# Designing a nanobody against a type IIA topoisomerase A subunit

A glutamate sits on a helix near the end of the target chain, at a site it shares with prolines, valines and aspartates. The target is the A subunit of a type IIA topoisomerase (DNA gyrase/topo II, topoisomerase IV) from Euryarchaeota, possibly just one domain of it. The binder is a 120-residue nanobody.

Target sequence: MGSYFRGDVLLAPLCIAPGRGQKTRPVVVLATRGRSDLVVSPVSGSPPFEGPVVPLSLTDFSEGGLALSGDSYLLTTRICTIRAADVVGKKGRLSEEAIRELLP

Starting nanobody: QVQLQESGGGLVQPGGSLRLSCAASGSISGFNVMGWYRQAPGKQREQVATIMKSGRTHYADSVKGRFTISRDNAKNTVYLQMNSLKPEDTAVYYCNALNIYGDGGTENSWGQGTQVTVSS

Folding the sequences together gives this model.
Amino acid sequence: MGSYFRGDVLLAPLCIAPGRGQKTRPVVVLATRGRSDLVVSPVSGSPPFEGPVVPLSLTDFSEGGLALSGDSYLLTTRICTIRAADVVGKKGRLSEEAIRELLP
Amino acid sequence: QVQLQESGGGLVQPGGSLRLSCAASGSISGFNVMGWYRQAPGKQREQVATIMKSGRTHYADSVKGRFTISRDNAKNTVYLQMNSLKPEDTAVYYCNALNIYGDGGTENSWGQGTQVTVSS
């Protein structure tokens, strides 16, 4: 499948400072836009200092998951749009319960 | 839009307790995520406790076992029960409310803060 869906956990290059190097990071798909674009939130193993802190636990993942031994956090202040073509790979998927809780 | 109003701060002795409240304005049913953060003078704001609409919670290590977050979704109100207070808990405490929408948009609101001072 070349398609990605809301709740998928992917590896993708992030949109960081313009003209600066990109860094591949885990992201959660929040929405799809058109045929080729994804709205994503990065995932971090450390809580953001200034908040908001949106924790993901092991029970929030139905497949694979990135933080198999620890907590992860959505970085909601860094939500951005990426192209599906730039996705490096799929790492897993949030559980349906987590998707409903986070993304009503 | 949404306005958050904290209350319940004050001066308390070490070992004492306080209960903070934060009311969100409007008729909106609860936010996806609500929480308490604190900032001491000259320091970065840090997470204290977060609670999901489902009731699931997360605490900073420094407050686990002493602080309890709860929420009343019908009132769009979040509470922080602070027990066994220490001088290190002295800070301005801020309420936060966050929604993440299906299109990836967010609504993120912060209160003005309430002072908690723990001193002999």

All structures here are computed, and every effect on binding is a prediction drawn from them, not a measurement. Numbering runs sequentially along each chain, without an antibody scheme. Each step mutates the nanobody's best version so far, called the baseline.

## CDR2 and CDR3 at the starting interface

Step 1. What follows from S54D in CDR2?

Prediction: The modelled interface deteriorates sharply. Binder S54 hydrogen-bonds to the helical glutamate, target E101, whereas the mutant cannot be placed reliably. Repulsion between aspartate and glutamate is a likely cause.

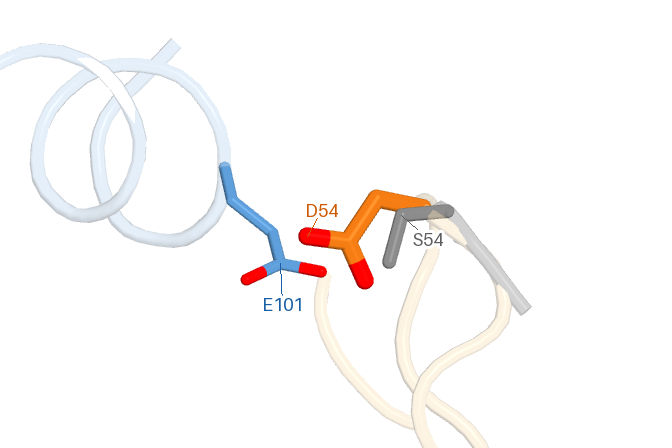
S54D overlaid on the baseline pose near target E101, with the old side chain gray, the new one orange and the target residue blue. These views use one predicted model apiece and draw its polar contacts as dashes; only those that persist from model to model count as bonds in the text.

Step 2. How does the design fare with R56G in CDR2 plus I100A and T106A in CDR3?

Prediction: There is a large deterioration, and no dependable binding mode emerges. Glycine cannot make binder R56's salt bridges to target D60 and E101, and alanine shortens binder I100, which rests against target L103. Binder T106 only grazes target I79. The blame cannot be divided among the mutations here.

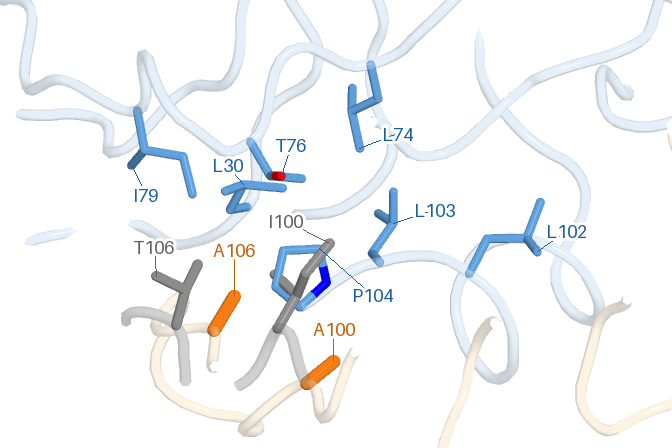
I100A and T106A near target I79, L102 and L103.

Step 3. What about T50S and R56D in CDR2, with D103E in CDR3?

Prediction: The modelled interface again deteriorates severely, leaving the pose uncertain. In the baseline, binder T50 brushes target V53 and the backbone of binder D103 bonds to target R33. Reversing the charge that faces target D60 and E101 makes R56D the main suspect, though it is not tested alone.

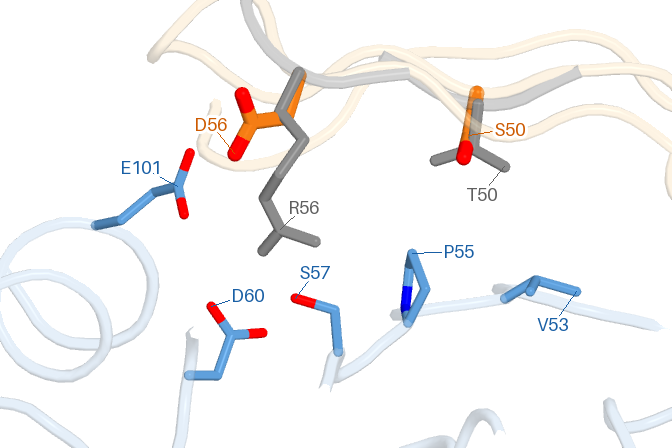
R56D and T50S overlaid on the baseline pose, with target V53, D60 and E101.

Step 4. What do N96D, I100Y and G102L do to CDR3?

Prediction: They make the modelled interface far worse, with no trustworthy placement. Binder N96 lies lightly against target P52, binder I100 meets target L103, and binder G102 skims target R6, L30 and A31. Added bulk, added charge or lost flexibility could each be responsible.

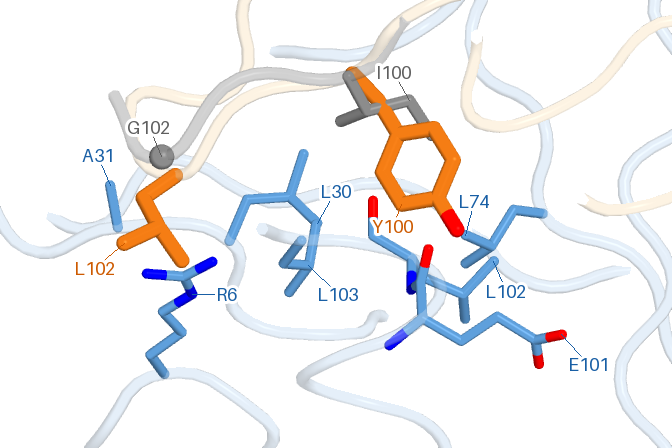
I100Y and G102L overlaid on the baseline pose, with target R6, L30, A31 and L103.

Step 5. What does T106A do alone?

Prediction: The modelled interface improves, and this mutant replaces the starting design as the baseline. Alanine grazes target I79 just as threonine does, so the local contact does not explain the gain. Elsewhere, binder Y37 and N96 settle against target P52 and binder T50 against target P55, while binder R45 loses its bond to the target E50 backbone. The nanobody may be seated a little differently.

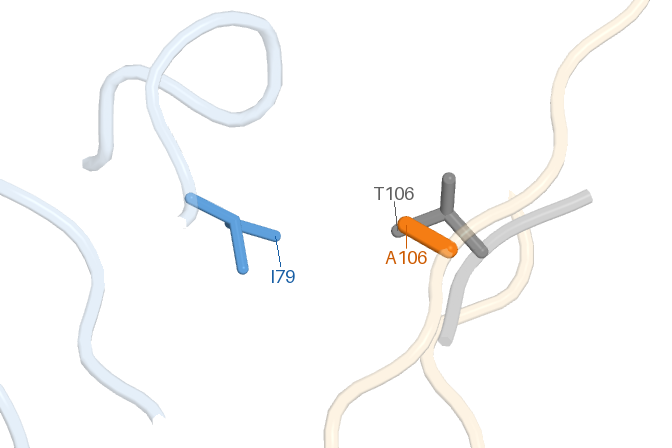
T106A beside target I79.

## The acidic patch and its surroundings

Step 6. How does N32T in CDR1 combine with M52R and R56K in CDR2?

Prediction: Together they improve the modelled interface, and all are carried forward. Where binder M52 simply leans on target E101, arginine forms salt bridges with target D60 and E101, bonds to the P55 backbone and contacts L102. Binder K56 keeps the bridge to target D60 but trades E101 for hydrogen bonds to S57 and T59. Binder T32 sits more firmly on target L102, and the backbones of binder K53 and S54 bond to target E101. The richer polar network plausibly explains the shared gain.

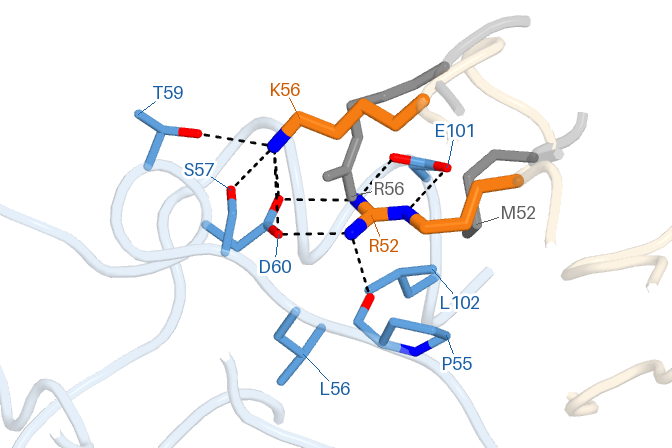
M52R and R56K with target P55, S57, T59, D60 and E101.

Step 7. What is the effect of G102R in CDR3?

Prediction: The modelled interface is essentially unchanged, so the baseline keeps glycine. Despite its length, arginine makes the same faint contacts with target R6, L30, A31 and P104.

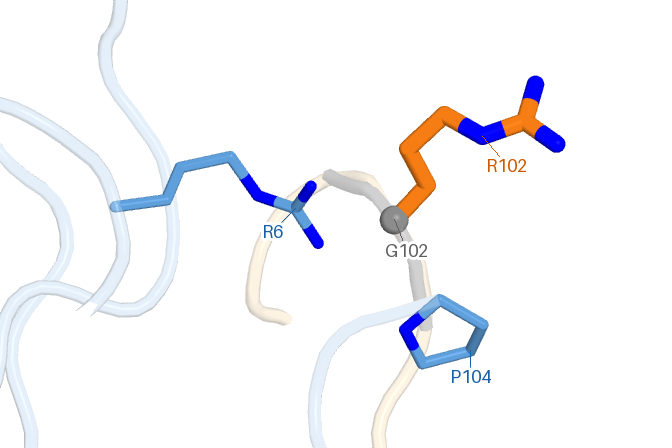
G102R near target R6 and P104.

Step 8. And N108V, further along CDR3?

Prediction: The result is about level, and the mutation is not kept. Valine lies against target P52 as asparagine does, suggesting that this contact needs no amide. Binder L98 and W110 lose contact with target P52 and G51 respectively, at no evident net cost.

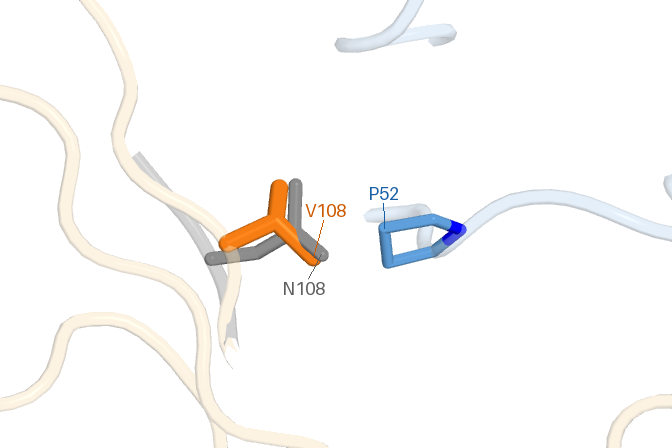
N108V beside target P52.

Step 9. What happens with R52S in CDR2 and I100L and G102Y in CDR3?

Prediction: The modelled interface deteriorates. Binder S52 hydrogen-bonds to target E101 but cannot supply arginine's salt bridges, and binder K56 loses its bonds to target S57 and T59. Binder L100 remains loosely engaged, while Y102 gains packing against target R6 and P104. The weakened CDR2 network probably outweighs that addition.

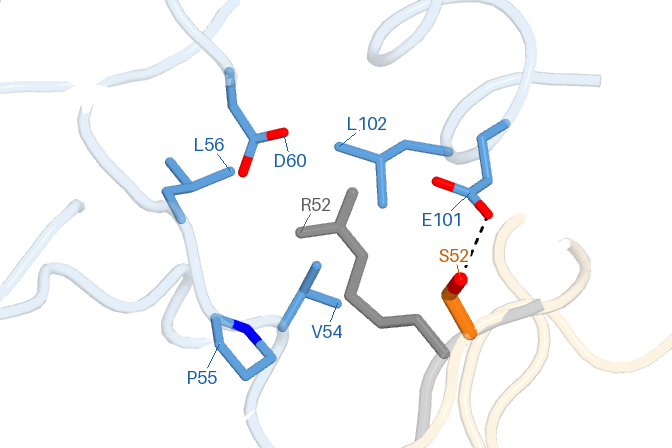
R52S with target P55, D60, E101 and L102.

Step 10. Where do T32S in CDR1 and S54R and H58N in CDR2 leave the design?

Prediction: The modelled interface holds steady, and the baseline stays. Binder S32 loosens its contact with target L102. Binder R54 keeps the backbone bond to target E101 but loses serine's side-chain bond and approaches the like charge of target R100. Binder N58 retains packing with target P55 and Y73 and the bond to D71, giving up only the bond to Y73.

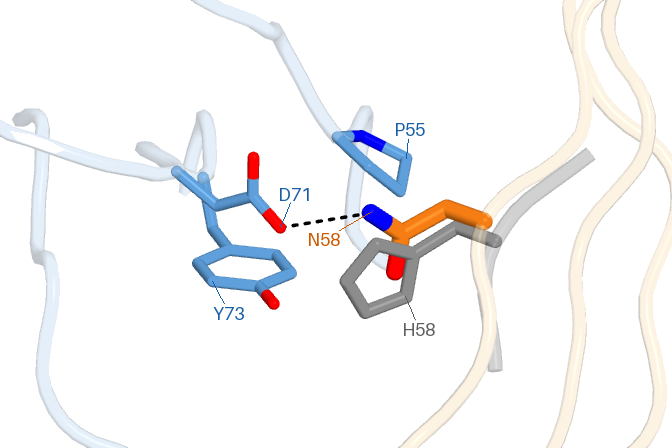
H58N with target P55, D71 and Y73.

## The CDR3 face and the target's terminal helix

Step 11. What comes of N99R, G102R and G105S, all in CDR3?

Prediction: This set improves the modelled interface and joins the baseline. Unlike glycine, binder R102 presses against target P104 and bonds to its backbone, despite the nearby positive charge of target R6. Binder positions 99 and 105 have no lasting target contact before or after. Since G102R alone is neutral in step 7, one or both companions may help by shaping the loop.

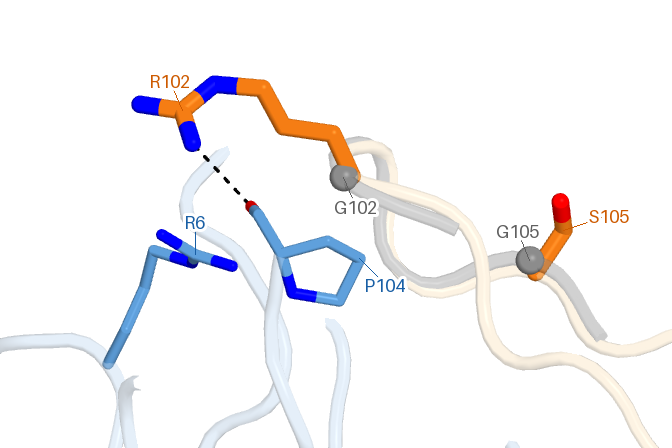
G102R and G105S with target R6 and P104.

Step 12. How does CDR3 respond to N96D, L98F and Y101V?

Prediction: The modelled interface deteriorates. Binder F98 adds target P52 and V54 to leucine's contact with T76, and binder D96 still meets target P52. Binder V101 loses tyrosine's light touch on target P104, and binder K56 loses its bond to target S57. These mixed changes identify no clear cause.

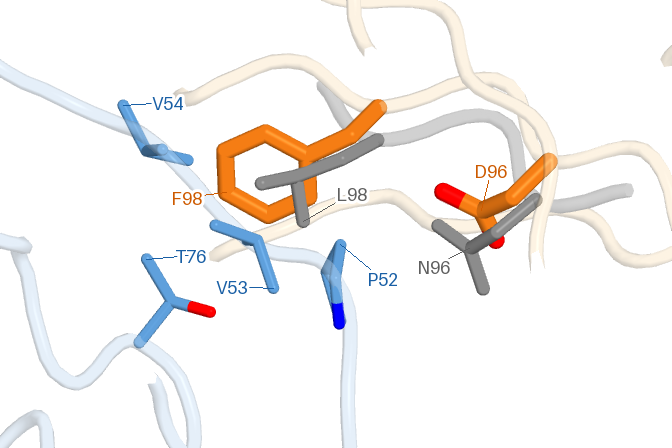
L98F and N96D with target P52, V54 and T76.

Step 13. What does S54G do in CDR2?

Prediction: It worsens the modelled interface. Glycine loses serine's hydrogen bonds to target E101 and scarcely reaches it. Binder K53 also loses its backbone bond to that glutamate, and binder R52 its bond to the target P55 backbone. Because arginine is tolerated here in step 10, a more flexible loop is a likelier explanation than the missing hydroxyl alone.

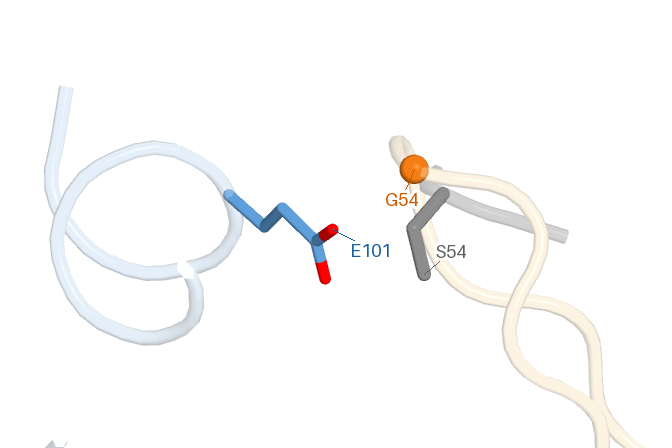
S54G beside target E101.

Step 14. What if T32F in CDR1 accompanies L98P and I100D in CDR3?

Prediction: The modelled interface deteriorates greatly. Binder position 32 shifts from target L102 to P104, and binder P98 contacts target P52 as well as T76. Binder D100 abandons isoleucine's light contacts with target V54, T76, L102 and P104, while CDR2 loosens around target E101. Proline may distort the loop, and aspartate probably suits this largely nonpolar surface poorly.

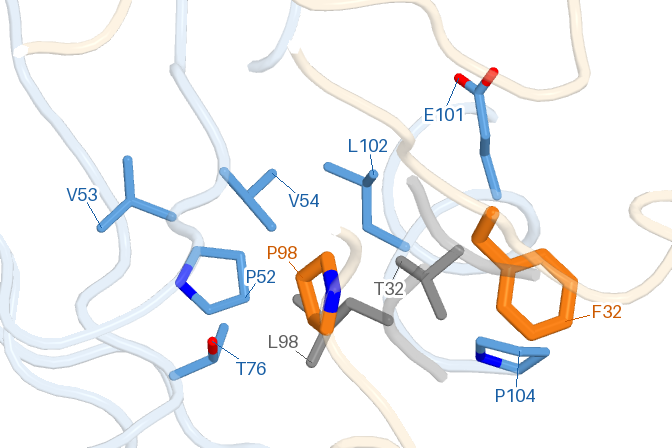
L98P and T32F with target P52, T76, L102 and P104.

Step 15. What results from S54R in CDR2 with L98V and Y101F in CDR3?

Prediction: There is no appreciable change, and none is retained. Binder R54 again preserves the backbone bond to target E101 while nearing target R100. Binder V98 keeps target T76 and adds P52, and binder F101 brushes target P104 as tyrosine does. These CDR3 swaps appear conservative enough to be tolerated.

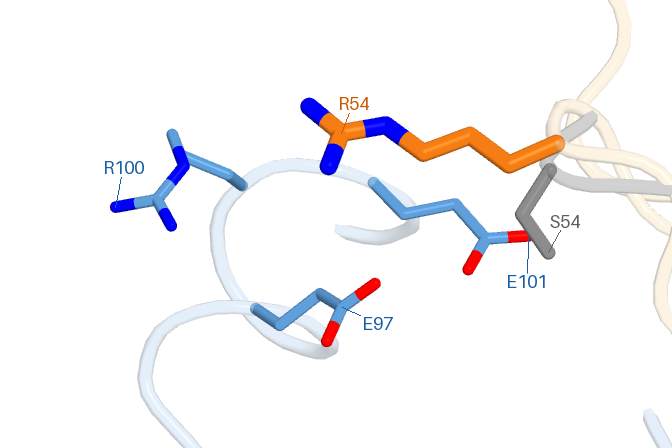
S54R with target E97, R100 and E101.

## CDR3 along the target's strands and proline loop

Step 16. How does the interface take N108E?

Prediction: It stays about the same, so the baseline keeps asparagine. Glutamate rests against target P52, as asparagine and valine do, suggesting that this contact accepts varied chemistry.

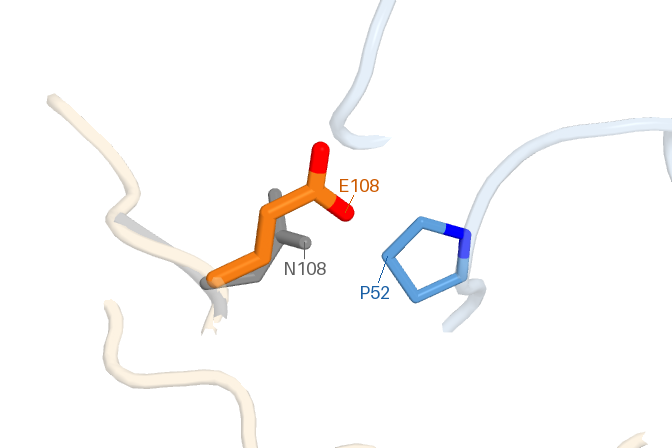
N108E beside target P52.

Step 17. What is the outcome of K56N in CDR2 with L98E and G104D in CDR3?

Prediction: The modelled interface deteriorates drastically, and the nanobody has no reliable placement. K56N removes the charge that pairs with target D60. The other mutations put carboxylates where binder L98 meets target T76 and binder G104 skims target L30, A31, V39 and I79. A lost salt bridge and buried charges could both contribute.

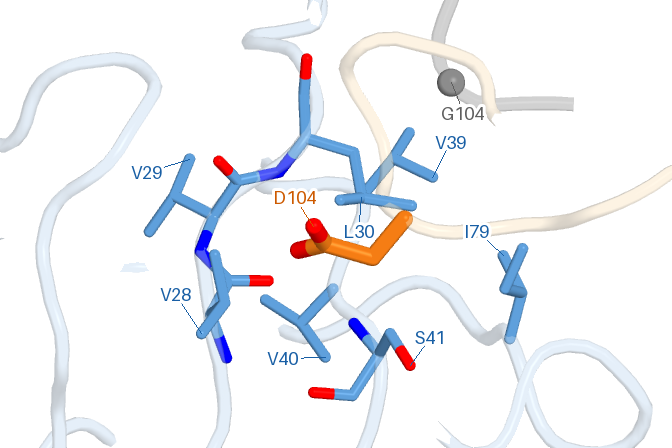
G104D overlaid on the baseline pose, with target L30, V39 and I79.

Step 18. What about Y101H, G104Y and N108K in CDR3?

Prediction: The modelled interface gets worse. Binder Y104 fits against target L30, A31, V39 and P104, binder K108 adds target T77 to the P52 contact, and binder H101 still grazes target P104. However, the nanobody's framework Y37 loses its hydrogen bond to the target V53 backbone. The added bulk may shift the binder out of register.

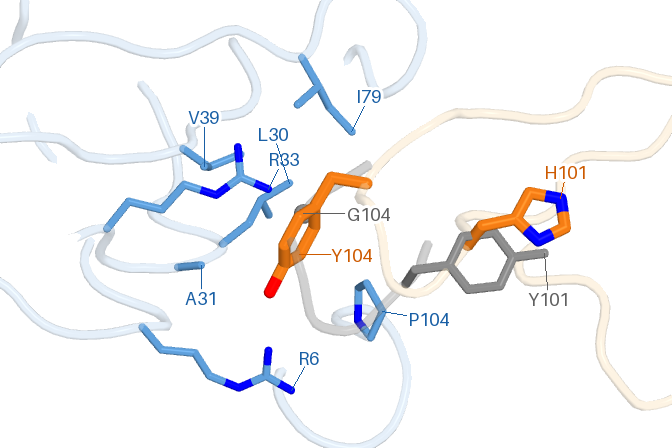
G104Y and Y101H with target L30, A31, V39 and P104.

Step 19. How do the CDR3 mutations L98F, D103A and N108K fare?

Prediction: With these, the modelled interface deteriorates. Binder F98 spreads across target P52, V54 and T76, binder A103 makes only glancing contacts, and binder K108 stays on target P52. As in step 12, binder K56 loses its bond to target S57. That repetition casts suspicion on L98F without isolating it.

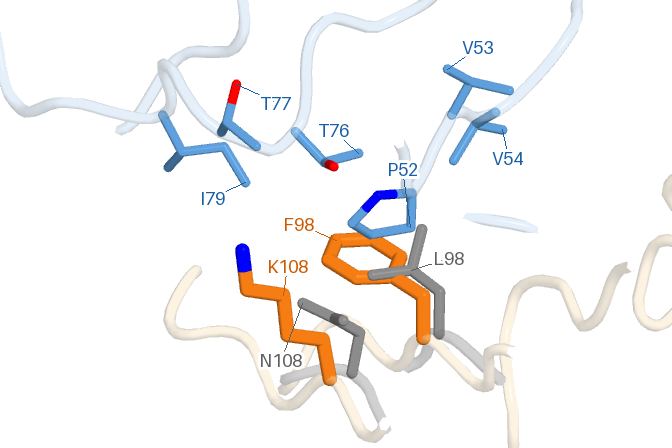
L98F and N108K with target P52, V54 and T76.

## The whole interface

The best design is the baseline from step 11, carrying N32T, M52R, R56K, N99R, G102R, G105S and T106A. Its interface is confidently modelled and is predicted to be far better than the starting one.

Final nanobody: QVQLQESGGGLVQPGGSLRLSCAASGSISGFTVMGWYRQAPGKQREQVATIRKSGKTHYADSVKGRFTISRDNAKNTVYLQMNSLKPEDTAVYYCNALRIYRDGSAENSWGQGTQVTVSS

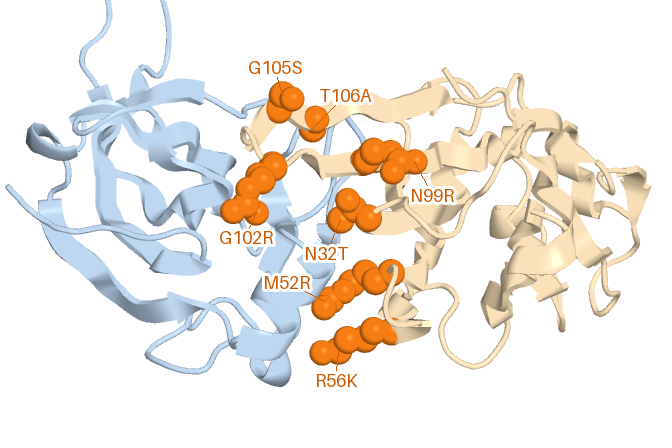
The final complex, with the target pale blue, the binder pale orange and side chains that differ from the start as orange spheres.

The predictions favor a CDR2 that complements target D60 and E101: arginine at binder position 52, lysine at 56, and a residue such as serine at 54 that preserves the backbone bonds. Beside it, binder Y37, T50, H58, N96, N108 and W110 cover the target's P52 to P55 stretch, with Y37 bonding to its backbone and H58 reaching target D71 and Y73. Binder position 108 tolerates neutral or acidic side chains.

Elsewhere in CDR3, they favor alanine at 106, a moderate aliphatic side chain at 98, and arginine at 102 in the company of R99 and S105. They argue against aspartate or glycine at binder position 54. On the less direct evidence of combined mutations, they also discourage removing the positive charges at 52 and 56, placing acids at 98, 100 or 104, and adding aromatic bulk at 98 or 104, even where it brings more contact.